# Shaping a nanobody against NifZ

The target is the nitrogen fixation protein NifZ from Vibrio.

Target sequence: MYKETRFDVGDQARVVRTVRNDGSFEHGSKKGDCLVEAGAVGFVRSFGYYLQNKVVYRVYFPDVDREIGVKSEELISAELNWHPNPYHLKQEVVLASGLAHHGQLIAKKGDVVTIIRIHRDMDSGELSYQVQFSGRWVWLPLKAIAQGAELDTDVELDTDVKLMAQVG

Starting nanobody, numbered sequentially along the chain: EVQLVESGGGLVQAGGSLRLSCAASGSTSSVIGMGWYRQAPGKQRVVVASINVKGRIYYSNSVKGRFTISRDNAKNTVYLQMNSLKPEDTAVYYCWLYDASNNHYWGQGTQVTVSS

Modelled complex:
């Protein structure tokens, strides 16, 4: 059974990660070259399937005058606000605010935490980061870890804070 | 083959308004998308606004709420109403068109200069 398509011909879609030539794009590009930058907007031309039932879109990007096959999970609607991802996995970052759980402060502004997962909500385009600190794993919004930003209140975590189980 | 001609650019004070027009001439397959891009000196060309075959509209974050794209299908013309202009909007504005036969076209550009 084929997966439902998310875009129609003519829809405007944004690529969420920079696409580089892996050696298969022969014209006007060399292996490793940037074919299109993250955040670029293109027009959906067509779609096909790969691995039997996963959707690939062919998307034309006017900025670079290229038509590129892009997997469905690498696209969001261009109607959504664009939130660039400034961080990477395993990066150590500094908290912009204290973190509270049920009103209890569990981390302070200025504490160093490590990013272990990055999630982009495909319906809102918003980023969330799972960070590890002091034996805990918690999901944070981008604003809680944006260095240089100053918040005047602590960030209250979601009601279902997941504590990191013992590694094993 | 299609030619795109932009008009309506010029010099305007900050806070002012301009209306750009882009007329398509020649014969084309069905239009998939049309839009406006801009290029400031020394910078890459970036999208401002676009409209697709279904009438869906995209605006870049920097212009949302200030600019309005519209299309007159009878005249093969797309418009960009630019309000509350800022010095940062200074650029050459290019009209763009993509059709069902996978052809794409750029206009020659019209200068918009916003003074403080």
């Amino acid at each position: 059974m084929y997966k439902e398509t998310r875009f129609d011909v003519g829809d405007q879609a944004r690529v969420v990660r920079t696409v580089r030539n892996d050696g298969s794009f022969e014209h006007g590009s060399k292996k490793g070259d940037c074919l299109v930058e993250a955040g670029a907007v293109g027009f959906v031309r067509s779609f096909g399937y790969y691995l039997q039932n996963k959707v690939v879109y062919r998307v034309y990007f006017p900025d670079v005058d290229r038509e590129i096959g892009v997997k469905s999970e690498e696209l969001i609607s261009a109607e959504l606000n664009w939130h660039p991802n400034p961080y990477h996995l395993k990066q150590e970052v500094v908290l912009a605010s204290g973190l509270a759980h049920h009103g209890q402060l569990i981390a302070k502004k200025g504490d160093v935490v490590t990013i272990i997962r990055i999630h982009r909500d495909m319906d809102s385009g918003e980023l969330s980061y799972q960070v590890q600190f002091s034996g805990r794993w918690v999901w944070l919004p981008l604003k809680a870890i944006a260095q240089g930003a100053e918040l005047d209140t602590d960030v209250e975590l979601d009601t279902d804070v997941k504590l990191m189980a013992q590694v094993g | 083959e299609v030619q795109l001609v932009e008009s309506g650019g010029g010099l305007v004070q900050a806070g002012g308004s301009l209306r750009l027009s882009c007329a398509a001439s020649g014969s084309t397959s069905s239009v998939i998308g049309m839009g406006w891009y801009r290029q400031a000196p020394g910078k890459q060309r970036v999208v401002v606004a676009s409209i697709n075959v279904k009438g869906r509209i995209y605006y870049s974050n920097s212009v949302k709420g200030r600019f309005t794209i519209s299309r007159d299908n009878a005249k093969n013309t797309v418009y960009l109403q630019m309000n509350s202009l800022k010095p940062e909007d200074t650029a050459v504005y290019y009209c763009w068109l993509y059709d069902a036969s996978n052809n794409h076209y750029w206009g020659q550009g019209t200068q918009v200069t916003v003074s403080s």

Every structure and binding outcome here is a computed prediction, and none comes from an assay.

## The CDR3 and CDR2 contacts

Q: If you try A100W in the binder's CDR3, what predicted outcome would you anticipate?

A: A decline. A100 has no lasting contact with the target, and the tryptophan mutant cannot be placed reliably, so contacts offer no explanation. The starting design remains the incumbent, the best so far.

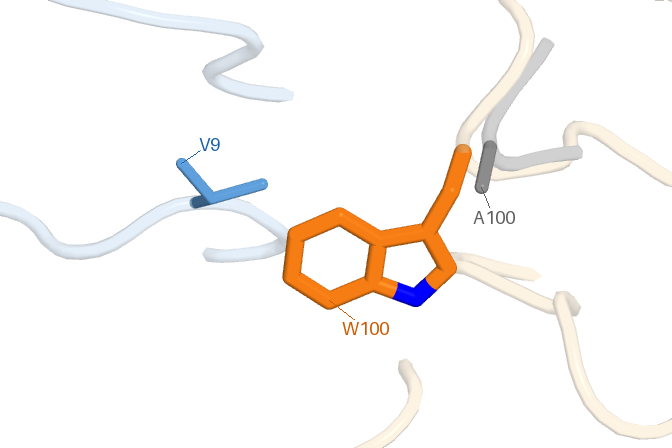
A100W near target V9, with the old side chain gray, the new one orange and target residues blue. The close-ups each come from a single predicted structure, whose polar contacts are dashed; the discussion ignores those that don't recur across predictions.

Q: Is the I57T/W96F mutant predicted to bind more tightly than the incumbent?

A: Yes, and it becomes the incumbent. In CDR3, phenylalanine keeps tryptophan's contacts with target F43, Y60 and P62, while binder S50 now also meets F43. Position 57 in CDR2 stays peripheral. A smaller ring may fit this hydrophobic patch more comfortably, but neither substitution is tested alone.

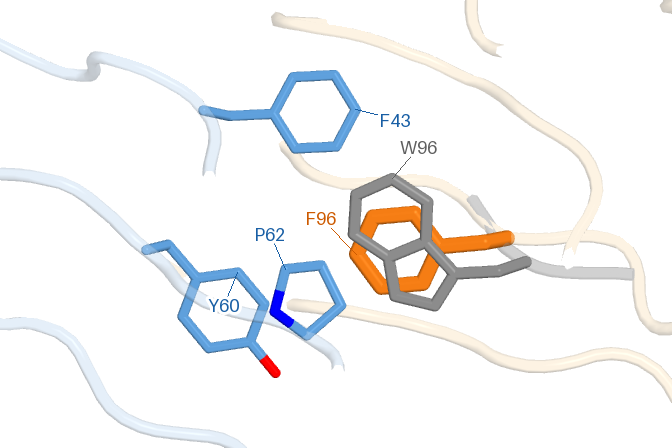
W96F with target F43, Y60 and P62.

Q: Would N52E/R56N/F96Y/Y98V make the binder better?

A: Probably not; it looks far worse, with no dependable modelled complex. In the incumbent's CDR2, N52 hydrogen-bonds to target G10 and D11, and R56 forms a salt bridge with D11. In CDR3, F96 and Y98 cover target F43 and Y60. Placing a negative charge near D11 and removing an aromatic ring could both hurt, though the blame cannot be divided.

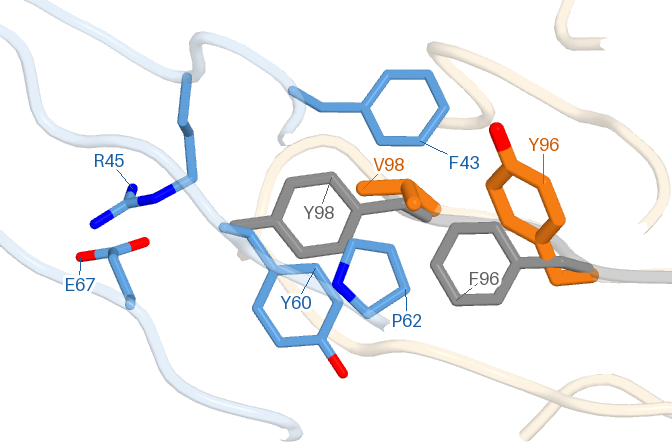
Y98V and F96Y, laid onto the earlier design's pose, with target F43, R45, Y60, P62 and E67.

Q: What would you expect the prediction to show for R56S in CDR2?

A: An improvement, which is carried forward. Serine gives up the salt bridge to target D11 and only grazes Q12 and E79. Binder N52 also loses its bond to D11, but Y58 gains contact with target V41, and framework residues Y37 and V47 engage target D63. The shorter side chain may let the binder settle in a way that outweighs the lost charge pair.

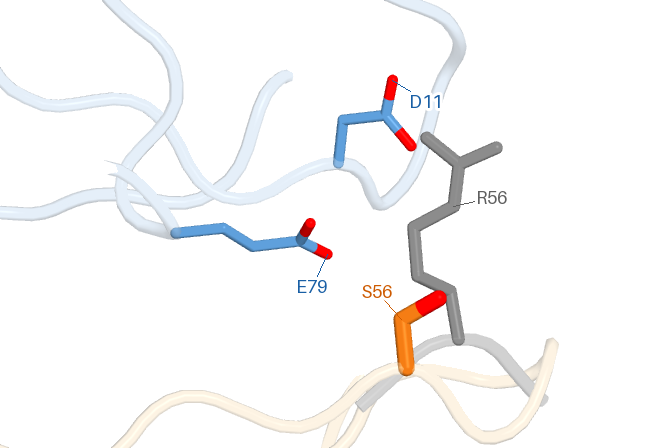
R56S with target D11 and E79.

Q: Does N102G in CDR3 give tighter predicted binding?

A: Yes, and it is kept. Asparagine rests against target R45, whereas glycine only skims R45 and E67. Binder I32 now reaches R45, and binder V47 replaces Y37 against target P62 and D63. Glycine's small size and flexibility may permit this adjustment.

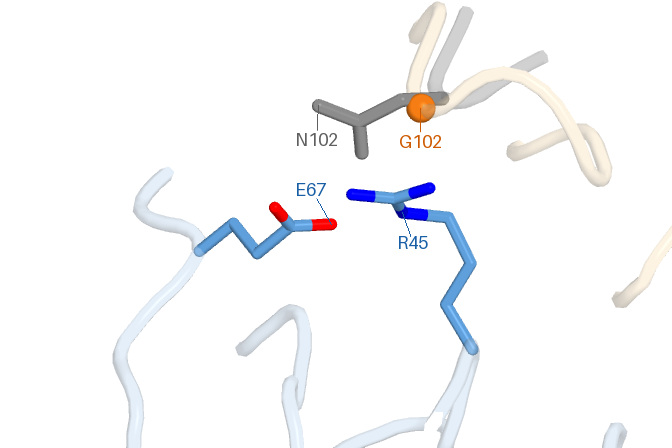
N102G with target R45 and E67.

## CDR1 and the neighbouring CDR2 surface

Q: Would G33D in CDR1 improve the binder?

A: Probably not; it looks far worse, and no trustworthy binding mode is predicted. G33 lies at the edge of contact with target F43. Any side chain here probably has little room, and a charged one would be poorly matched to that ring.

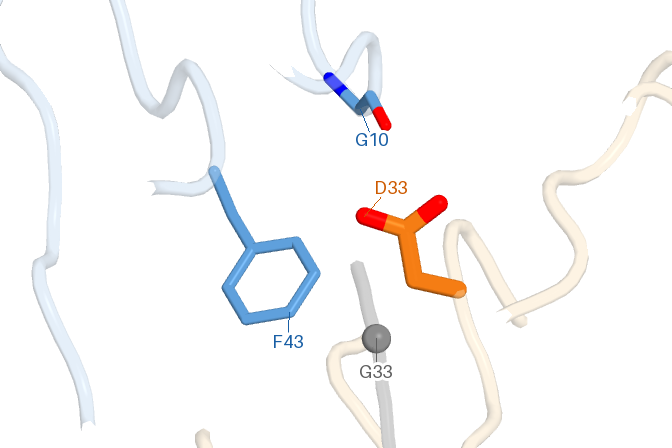
G33D with target G10 and F43.

Q: If you try N52S/H104Y, which way would you expect the prediction to move?

A: Toward weaker binding. Serine in CDR2 keeps the hydrogen bond to the backbone of target G10 and the contact with F43, but no longer nestles against G10. Tyrosine in CDR3 still meets target Y60 but loses histidine's hydrogen bond to D65. Either change might be responsible.

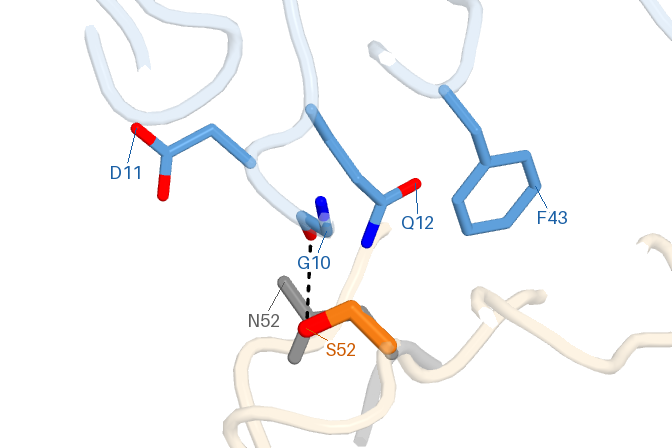
N52S with target G10, D11, Q12 and F43.

Q: Is V31I/Y58A/A100W/H104V computed to bind more tightly than the incumbent?

A: Yes, and all four substitutions are carried forward. Position 31 in CDR1 still has no stable contact. A58 retains the contact with target V41, W100 takes over target V9 from binder I32, and V104 stays against target Y60 without bonding to D65. Binder Y59 gains a backbone hydrogen bond to target R14, and framework N61 reaches target W82.

Trimming position 58 may let that edge draw closer, although no single substitution can be credited. A100W alone was unfavorable in the starting design, so its effect may depend on its surroundings.

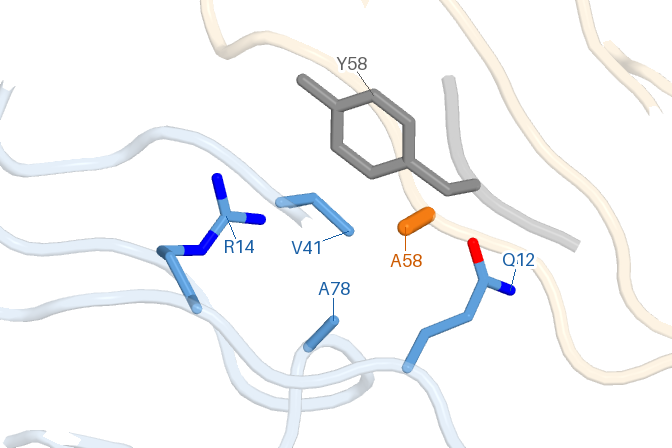
Y58A with target Q12, R14, V41 and A78.

Q: Would I51F in CDR2 make a better binder?

A: Probably not; the prediction is worse. Both side chains merely brush target Q12 and F43, and binder K54 even gains a salt bridge with target D8. These contacts do not explain the decline.

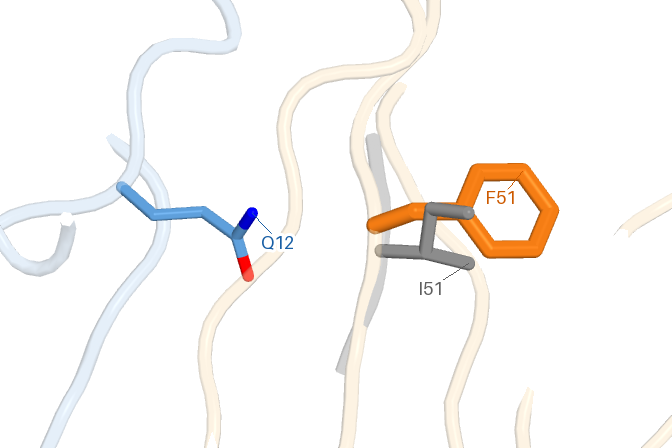
I51F with target Q12.

## Around target F43 and Y60

Q: What predicted result would you anticipate from I32L/Y98W?

A: A decline. In CDR1, I32 lies against target F43, whereas leucine meets V9 instead. W98 keeps the contacts with target F43 and Y60 and adds R45, but binder S101 loses its backbone hydrogen bond to R45. The larger ring may disturb CDR3, though the leucine could also be the cause.

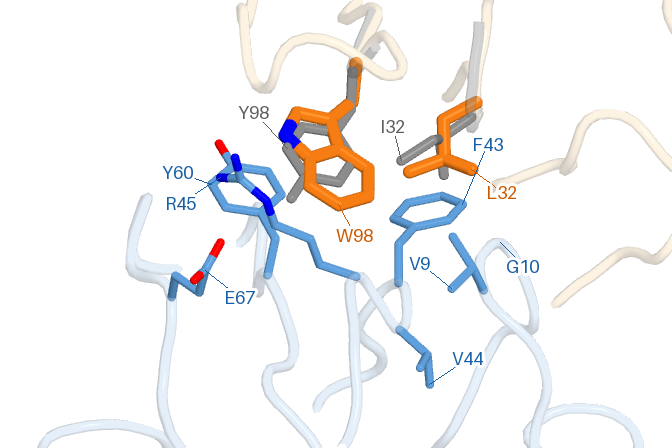
Y98W and I32L with target residues including V9, F43, R45 and Y60.

Q: Does the G33L mutant bind more tightly in the model?

A: No; predicted binding is far weaker, and the complex cannot be modelled convincingly. Leucine would suit the chemistry of target F43, yet it fares as poorly as aspartate. That suggests the limit at this glycine is space.

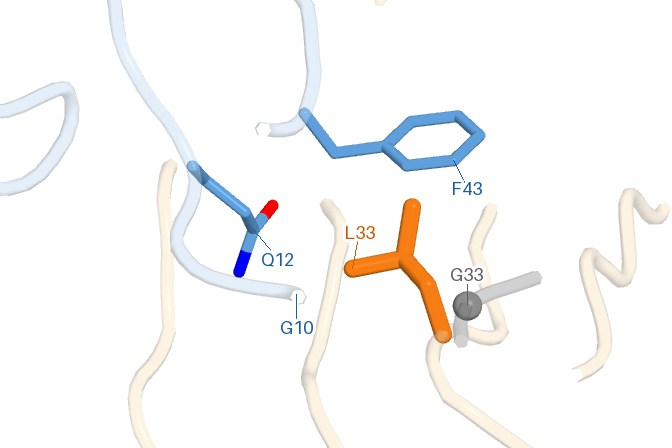
G33L with target G10, Q12 and F43.

Q: Would Y98R be an improvement?

A: Probably not; it looks far worse, with no reliable predicted placement. Y98 lays its ring against target F43 and Y60. Arginine removes that ring and puts a positive charge near target R45, and either could be costly.

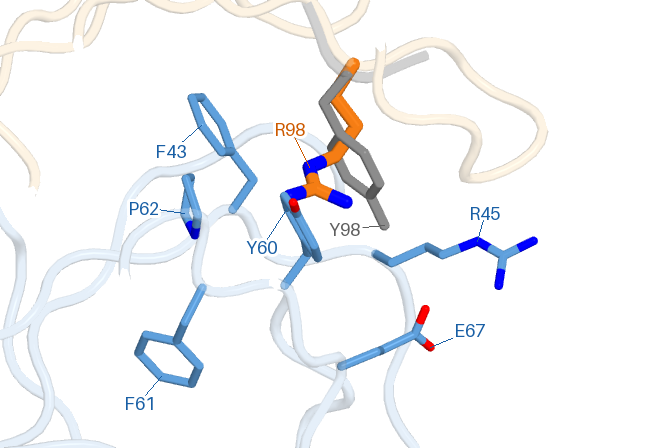
Y98R, laid onto the earlier design's pose, with target residues including F43, R45, Y60 and E67.

Q: If you try Y59D/Y98K, what would you expect the model to give?

A: A large decline, with no credible complex. Lysine, like arginine, probably cannot replace Y98 on the target's aromatic patch. Y59 in CDR2 bonds to target R14 through its backbone, which aspartate could in principle also do, so its share of the loss is unknown.

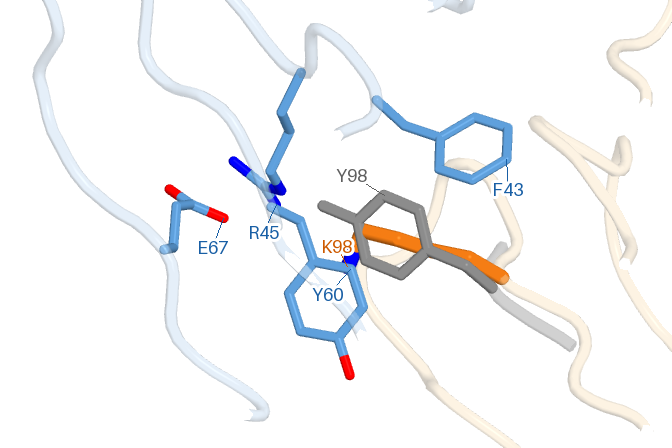
Y98K with target F43, R45, Y60 and E67.

Q: Is I32L/G33A/T57I/W100S predicted to bind more tightly?

A: No; it comes out weaker. A33 fits against target F43, but position 32 loses that contact, position 100 lets go of target V9, and binder V47 leaves target P62 and D63. Position 57 remains marginal. Reduced hydrophobic coverage may explain the result. The complex still forms in the model, so alanine seems less disruptive at 33 than larger residues.

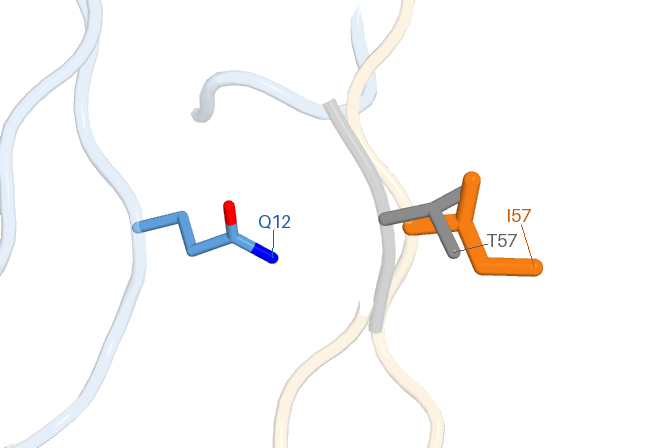
T57I with target Q12.

Q: Would G33R/Y59V make the binder better?

A: Probably not; the prediction is far worse and yields no dependable arrangement. Arginine brings a long side chain into the narrow space beside target F43, consistent with crowding at 33. Valine replaces the residue that bonds to target R14, but its effect cannot be separated.

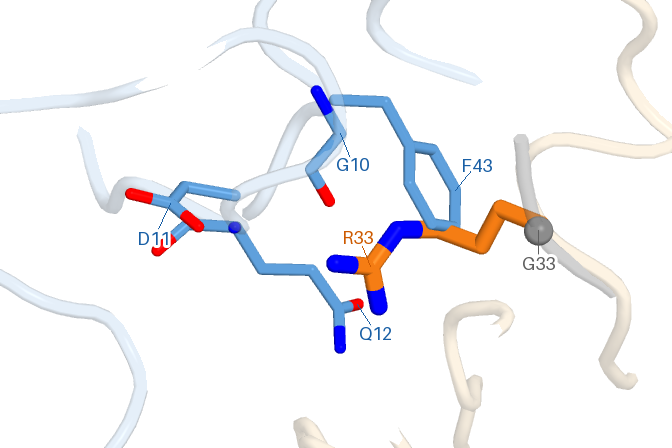
G33R, laid onto the earlier design's pose, with target G10, D11, Q12 and F43.

Q: What predicted outcome would you anticipate for G33K/T57P/Y59R/F96S?

A: A large decline, and the binder cannot be positioned with confidence. Lysine probably crowds target F43, while serine removes the ring that covers target F43 and P62. Proline could also distort CDR2 near the bond from position 59 to target R14. Any of these might contribute.

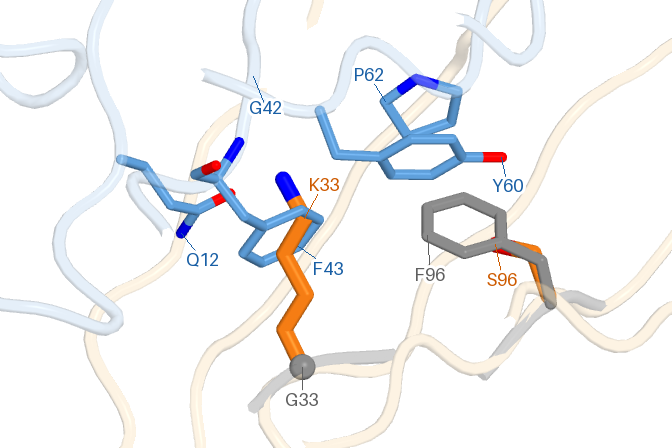
G33K and F96S, laid onto the earlier design's pose, with target Q12, G42, F43, Y60 and P62.

## The flanks at target R45 and V41

Q: Does S101F in CDR3 tighten predicted binding?

A: No, it weakens it. S101 makes a backbone hydrogen bond to target R45, whereas F101 only grazes that residue. Binder I32 and Y98 gain contacts with R45, apparently without compensating. The bulky ring may shift the loop out of its bonding position.

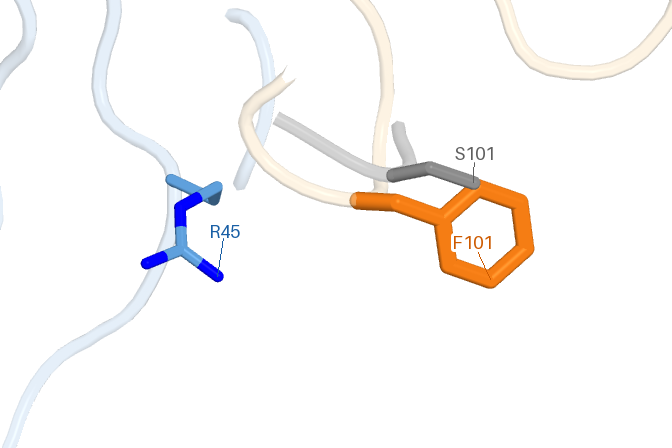
S101F with target R45.

Q: Would A58F/F96I improve the binder?

A: Probably not; the prediction is worse. F58 touches target A78 as well as V41, while I96 keeps target P62 but exchanges F43 for Y60. Binder S56 loses its backbone hydrogen bond to target Q12, and binder V47 loses its close fit with P62 and D63. Added bulk at 58 or the missing ring at 96 may unseat the binder.

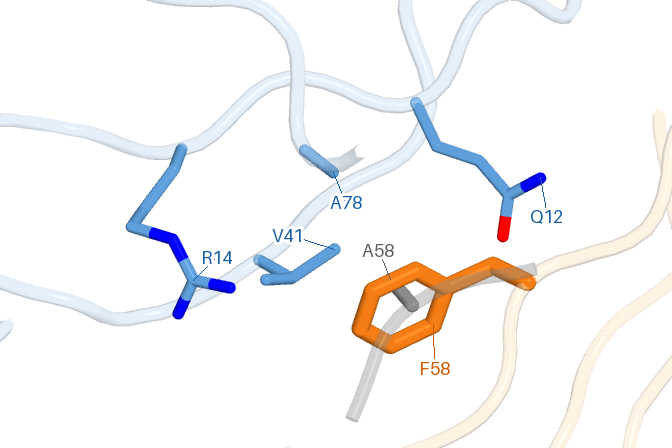
A58F with target Q12, R14, V41 and A78.

## The interface as a whole

The best design carries V31I/R56S/I57T/Y58A/W96F/A100W/N102G/H104V. It is predicted to bind far better than the start, and its modelled interface is moderately confident.

Final sequence: EVQLVESGGGLVQAGGSLRLSCAASGSTSSIIGMGWYRQAPGKQRVVVASINVKGSTAYSNSVKGRFTISRDNAKNTVYLQMNSLKPEDTAVYYCFLYDWSGNVYWGQGTQVTVSS

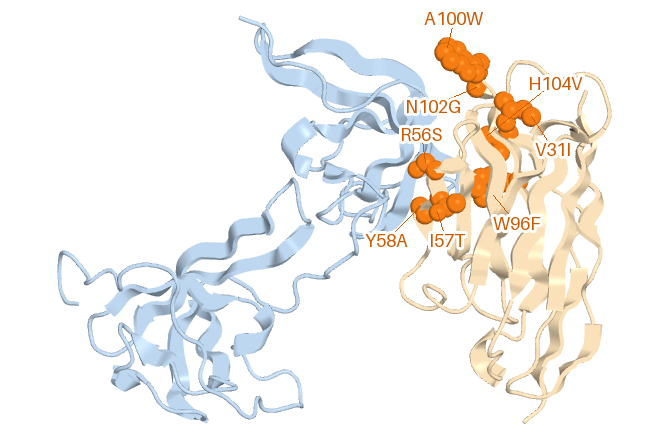
The final complex, with the target pale blue, the binder pale orange and side chains that differ from the start as orange spheres.

Q: What do the predictions favor in a binder for this target?

A: At the centre, they favor hydrophobic cover for target F43, Y60 and P62. Binder F96 and Y98 supply aromatic rings, flanked by I32 and V104, while W100 reaches target V9. Glycine at 33 appears to leave the room needed beside F43.

Along CDR2, they favor compact residues and hydrogen bonds. Binder N52 bonds to the backbone of target G10, S50 and S56 to Q12, and the backbone of Y59 to R14. Binder K54 pairs with target D11, and A58 is enough to contact V41. In CDR3, small residues at 101 and 102 suit the area around target R45. The framework contributes too, with V47 against target P62 and D63, and N61 against W82.

The predictions most clearly disfavor large or charged residues at binder position 33, a positive charge in place of Y98, and phenylalanine at 51 or 101. Preferences at 32, 52, 58, 96 and 104 are less certain because those positions change only alongside others. A salt bridge is not always worth keeping, since serine at 56 is predicted to do better than the arginine that forms one.